Nanobody variants against a Kribbella DUF2188 domain-containing protein

Target sequence: MSTPALSDKTPRRPAPGSDLARGVPAEFVETYYVDGAWHSRRHDSRVPFASGDDELDQIALGSQVARWNRLPHIIRTASGDIAEVLYVS

Starting nanobody: QVQLQESGGGLVQSGGSLRLSCAASRNLDSSGKMGWYRQAPGNQRELVASITGSGRTTYVDSVKGRFTISRDIAENTVYLQMNSLNPEDTAVYYCKGLFWESGPLVVYWGKGTQVTVSS

The site centers on a target helix bearing Glu55, Leu56, Asp57, Ile59, Ala60, Ser63, Gln64 and Arg67. Around it lie loop residues Asp54 and Thr77 and strand residues Ile75, Ala83, Glu84 and Leu86. At the start, the binder's Lys33 (CDR1), Tyr37 (framework) and Lys96 (CDR3) engage the helix's acidic end, while the rest of CDR3 runs toward Arg67.

Numbering is sequential, without antibody conventions, and all changes are in the binder. All structures and binding effects are computed, not measured.

1. Gly35Arg + Lys96His + Gly103Ala greatly impairs predicted binding, leaving no reliable pose. Lys96 forms salt bridges with the target's Asp54 and Asp57, which a shorter, mostly neutral histidine is unlikely to maintain. The replaced glycines, in CDR1 and CDR3, may also matter.

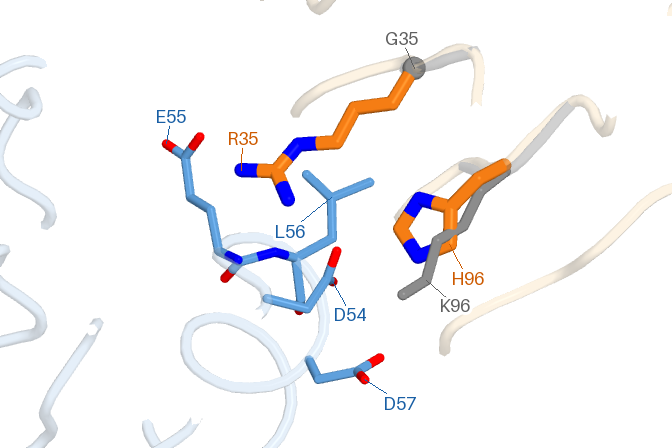
Lys96His and Gly35Arg on the earlier pose near target Asp54, Leu56 and Asp57, with old side chains gray, new ones orange and target residues blue. In every panel, a dashed line is a polar contact in that particular model; the text counts only contacts that most of the models share.

2. The Lys33Arg + Leu98Phe mutant should bind less avidly than the running best. The pose shifts: Arg33 pairs with the target's Glu84 instead of Glu55, and Phe98 in CDR3 keeps Leu56 but trades Ile59 for Asp57 and Ala60. Despite some new packing, the binder loses Lys96's contact with Leu56, Trp100's with Leu86 and Ser102's backbone hydrogen bond to Arg67. The bulkier pair may seat it less well.

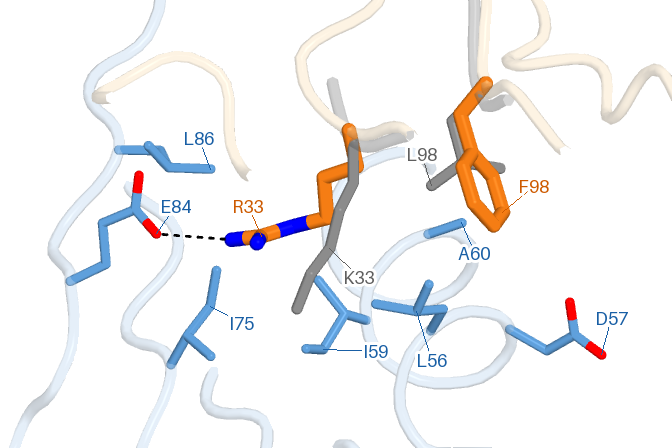
Lys33Arg and Leu98Phe near target Leu56, Ile59 and Glu84, with the old binder laid onto the new pose.

3. Under Arg56Tyr + Pro104Asp + Leu105Ser, predicted affinity goes down, and the pose becomes uncertain. The binder's Arg56, in CDR2, only grazes Thr77, but in CDR3 Pro104 rests on Ser63, Gln64 and Arg67, and the Leu105 backbone hydrogen-bonds to Ser63. Small polar replacements may cover this stretch of helix poorly.

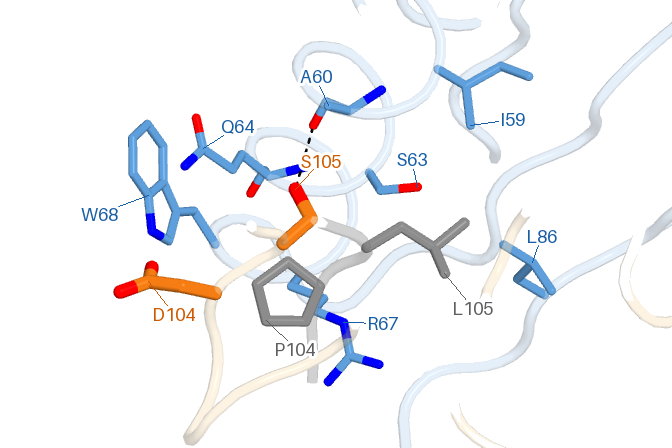
Leu105Ser and Pro104Asp near target Ser63, Gln64 and Arg67.

4. Pro104Leu + Leu105Tyr + Val107Trp severely impairs modelled binding. All enlarge CDR3 residues facing the target helix, including Val107, which brushes Leu56, Asp57 and Ala60. Crowding is plausible, though there is no dependable pose to confirm it.

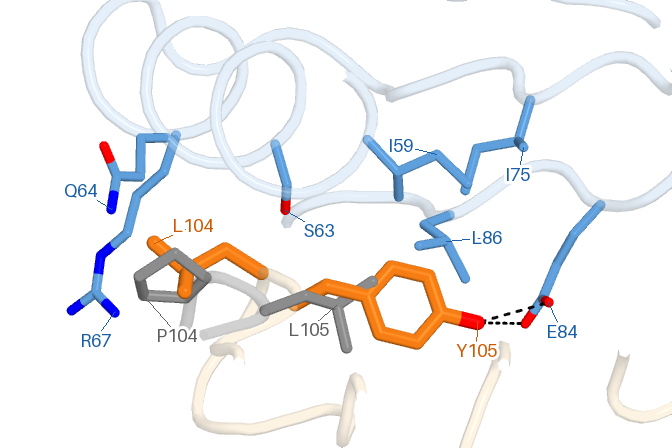
Leu105Tyr and Pro104Leu near target Ser63, Gln64 and Arg67.

5. The Lys33Glu + Leu98Ile + Leu105Thr mutant should bind far less avidly, and it finds no convincing pose. Lys33 forms a salt bridge with the target's Glu55, so glutamate could turn attraction into repulsion. The other changes put β-branched side chains against the helix.

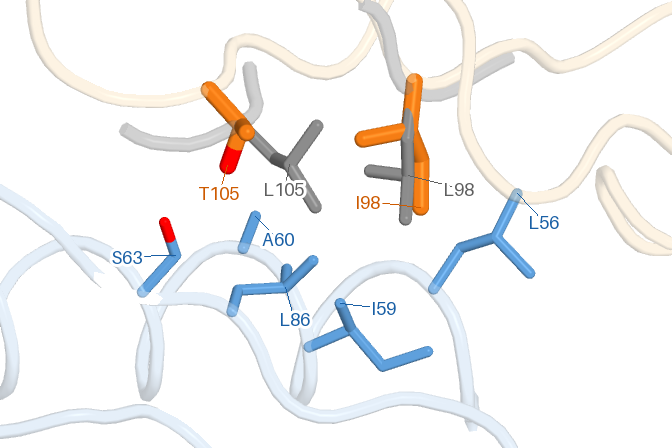
Leu105Thr and Leu98Ile on the earlier pose near target Leu56, Ile59 and Ser63.

6. Under Lys33Glu + Leu98Ile, predicted affinity drops steeply, again without a settled pose. The loss therefore does not require Leu105Thr. It could come from the charge reversal, from disturbing Leu98's fit against the target's Leu56 and Ile59, or from both.

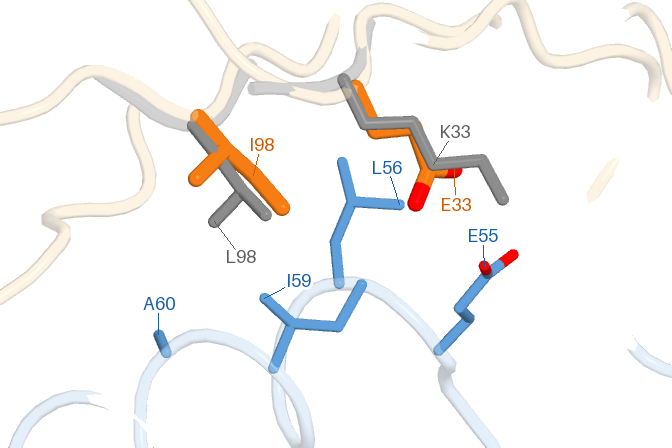
Lys33Glu and Leu98Ile on the earlier pose near target Glu55, Leu56 and Ile59.

7. Trp100Leu improves predicted binding and becomes the running best. Tryptophan at this CDR3 position lies against the target's Leu86, whereas leucine makes no lasting contact. The binder's Leu98 now reaches Ala60 as well, but the contacts do not clearly explain the gain.

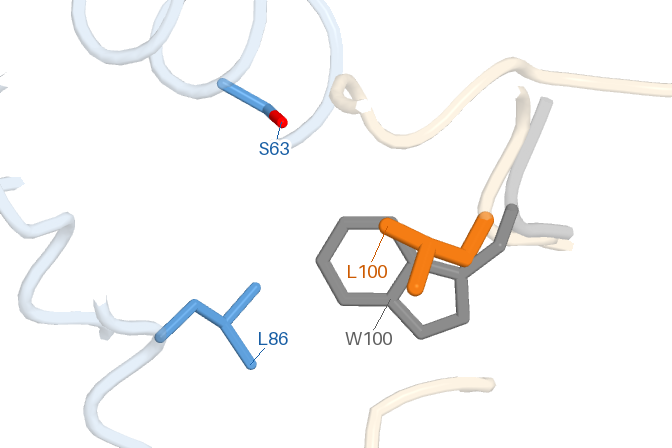
Trp100Leu near target Ser63 and Leu86.

8. The Lys96Gln + Leu98Ile mutant should bind much less avidly than the running best, and its placement is unresolved. Neutral glutamine cannot form lysine's salt bridges with the target's Asp54 and Asp57. That is a likely cost, though isoleucine may contribute.

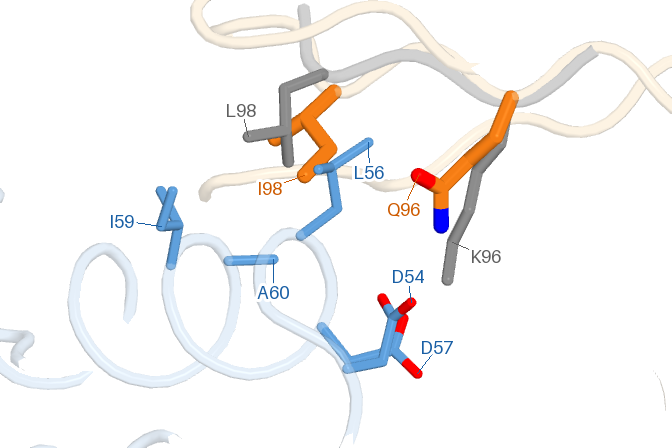
Leu98Ile and Lys96Gln on the earlier pose near target Asp54, Leu56 and Asp57.

9. Under Gly35Ser + Leu98Phe, modelled affinity falls sharply, and no pose is trustworthy. Gly35 just touches the target's Leu56, which Leu98 also covers, along with Ile59 and Ala60. Both changes add volume around Leu56, where there may be little room.

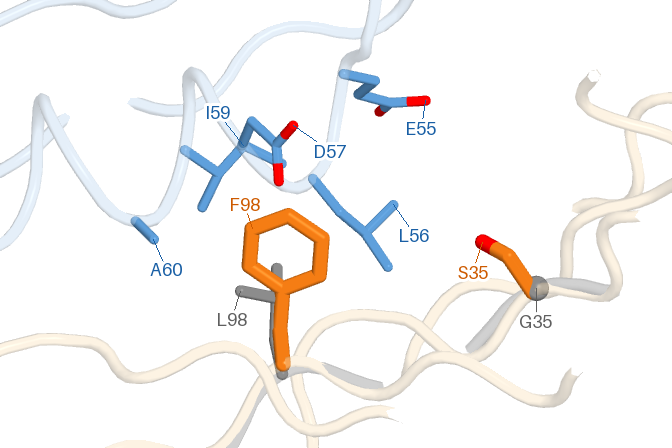
Leu98Phe and Gly35Ser on the earlier pose near target Leu56, Ile59 and Ala60.

10. Gly35Leu + Pro104Glu greatly impairs predicted binding, with no clear docking arrangement. Leucine adds bulk beside the target's Leu56, and glutamate replaces a ring that rests on Ser63 and Gln64. Any attraction to the nearby Arg67 seems unable to compensate.

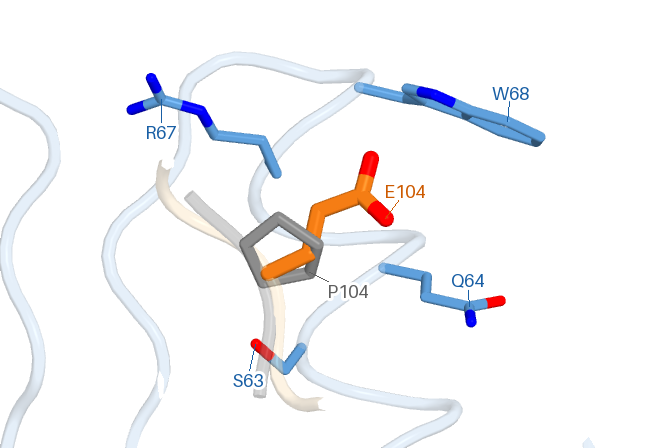
Pro104Glu on the earlier pose near target Ser63, Gln64 and Arg67.

11. The Gly97Lys mutant should bind far less avidly, and it cannot be placed reliably. Gly97 sits at the base of CDR3, lightly touching the target's Leu56. Even with acidic target residues nearby, a lysine here may crowd the interface or distort the loop.

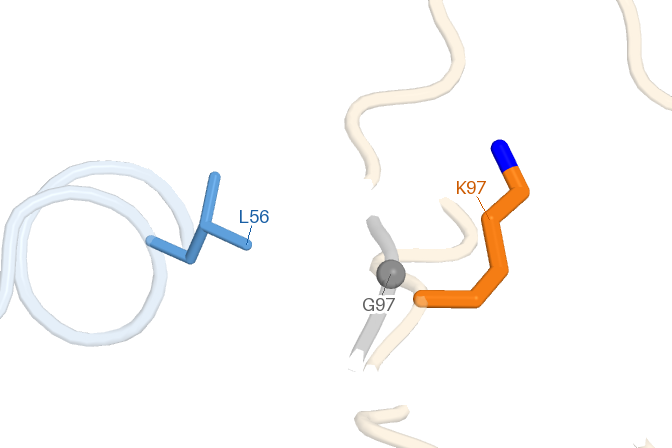
Gly97Lys beside target Leu56.

12. Under Gly103Ala, predicted affinity goes down. The glycine skims the target's Ser63 and Arg67, while alanine keeps no steady contact. So little contact is at stake that the cost may lie in the backbone, where glycine permits turns that alanine disfavors.

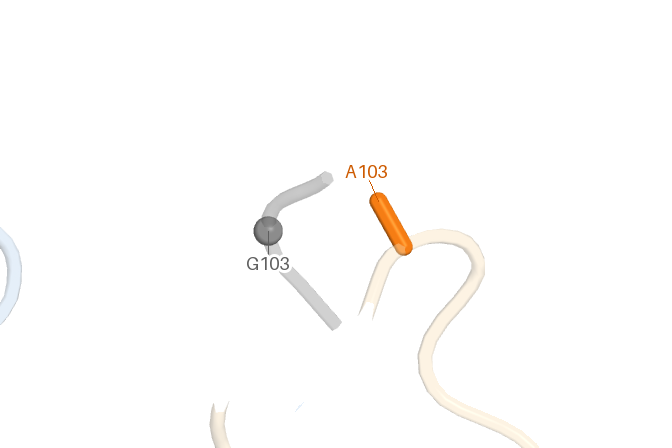
Gly103Ala, with the old binder laid onto the new pose and no target residue close enough to draw.

13. Gly35Glu severely impairs modelled binding and leaves the pose undetermined. It brings bulk beside the target's Leu56 and negative charge toward Asp54 and Glu55. Variants with arginine, serine or leucine here also fare badly, albeit with other changes, so lack of space is the simplest common explanation.

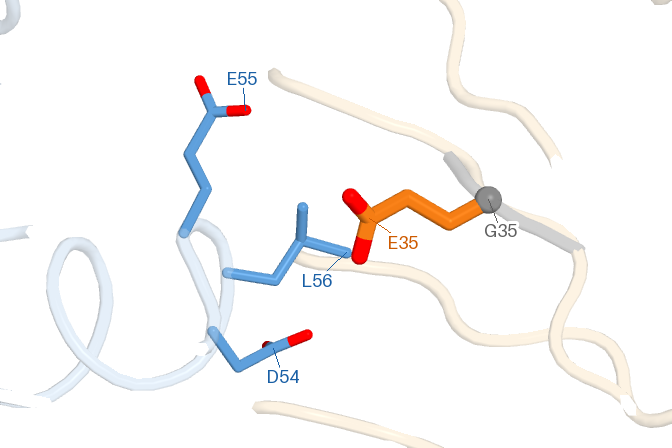
Gly35Glu on the earlier pose near target Asp54, Glu55 and Leu56.

14. The Leu98Ile + Gly103Pro mutant should bind much less avidly, and it yields no credible pose. Proline restricts a position where even alanine is unfavorable, and isoleucine reshapes the contact with the target's Leu56, Ile59 and Ala60. Every variant carrying Leu98Ile loses heavily, but none tests it alone.

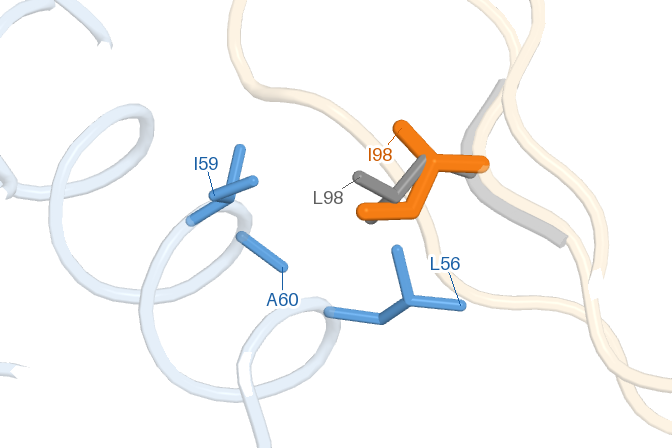
Leu98Ile near target Leu56, Ile59 and Ala60.

15. Under Met34Leu + Pro104Gly, predicted affinity goes up, and both changes enter the running best. Position 34 in CDR1 makes no steady target contact before or after. Gly104 only brushes Ser63, Gln64 and Arg67, but neighboring Leu105 gains a backbone hydrogen bond to Gln64. The binder's Lys33 stops packing on Glu55 while keeping its salt bridge. Glycine may let CDR3 settle against the helix, though Leu34 could help indirectly.

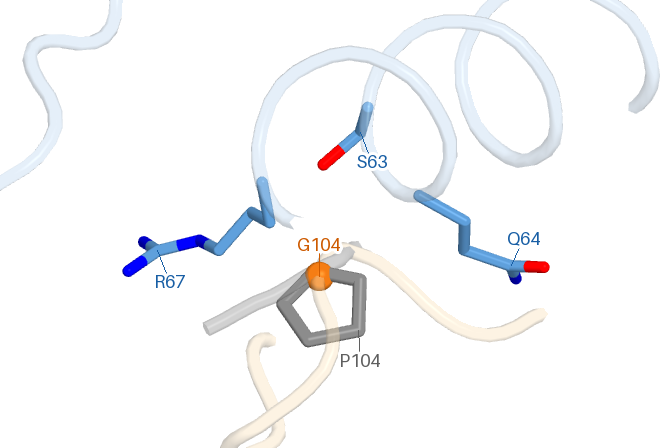
Pro104Gly near target Ser63, Gln64 and Arg67.

16. Lys33Tyr + Thr52Ser + Leu100Trp improves predicted binding and is carried forward. Tyr33 gives up the Glu55 salt bridge but spreads across the target's Leu56, Ile59, Ile75 and Glu84, a largely hydrophobic surface well suited to a ring. In CDR2, Ser52 hydrogen-bonds to Glu84 where threonine had no steady contact, and Ser54 joins it. Leu100 had only grazed Arg67; the restored tryptophan lies on Ser63 and Leu86, while the binder's Ser31 leaves Leu86. No single change can take the credit.

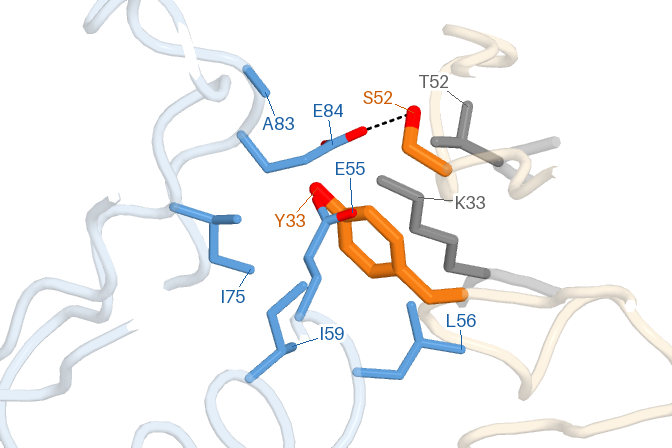
Lys33Tyr and Thr52Ser near target Leu56, Ile59, Ile75 and Glu84.

17. The Gly53Asn + Arg56Tyr + Leu105Ile mutant should bind far less avidly than the running best. Ile105 still packs on the target's Ala60 and Ser63 but loses the backbone hydrogen bond to Ser63. In CDR2, Tyr56 covers Thr77 and Ala83 as arginine does, and Asn53 adds a backbone hydrogen bond to Glu84. The binder's Ser50 and Ser54 also gain hydrogen bonds, to Glu55 and the Ala83 backbone. These contacts do not account for so large a drop.

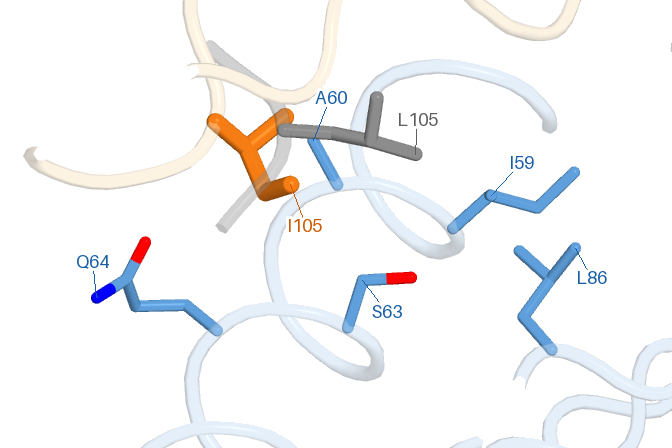
Leu105Ile near target Ala60, Ser63 and Gln64.

The best design is variant 16, which has a confidently modelled interface and is predicted to bind far better than the start. It carries Lys33Tyr + Met34Leu + Thr52Ser + Pro104Gly, with position 100 back at tryptophan.

Final nanobody: QVQLQESGGGLVQSGGSLRLSCAASRNLDSSGYLGWYRQAPGNQRELVASISGSGRTTYVDSVKGRFTISRDIAENTVYLQMNSLNPEDTAVYYCKGLFWESGGLVVYWGKGTQVTVSS

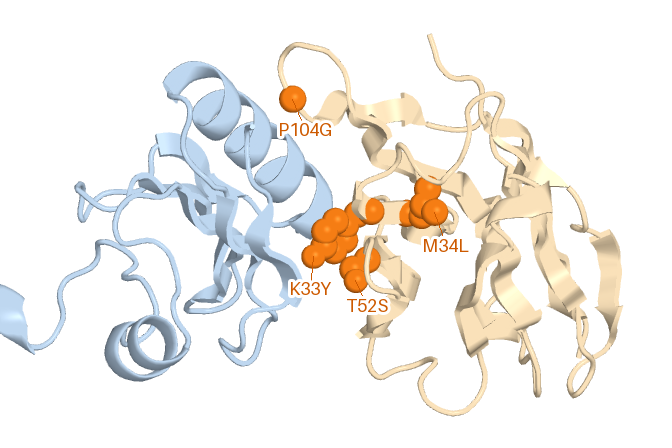
The final complex, with the target pale blue, the binder pale orange and side chains that differ from the start as orange spheres.

Against this target, the predictions favor hydrophobic cover for Leu56 and Ile59, supplied by an aromatic residue at binder position 33 and leucine at 98. At the acidic end of the helix, they favor keeping the binder's positively charged Lys96 against Asp54 and Asp57, with Tyr37 hydrogen-bonding to Asp54. On the strand side, small hydroxyl side chains at binder positions 52 and 54 suit Glu84, and the binder's Arg56 covers Thr77 and Ala83.

In CDR3, the favored arrangement has glycines at 103 and 104, with the Ser102 and Leu105 backbones hydrogen-bonding to the target's Arg67, Ser63 and Gln64. Position 100 seems to depend on context, since both leucine and tryptophan appear in improved designs.

The predictions argue most directly against replacing the binder's Gly35, Gly97 or Gly103. With less certainty, because the changes come in combination, they also disfavor an acid at 33, a neutral residue at 96, isoleucine or phenylalanine at 98, and replacing Leu105.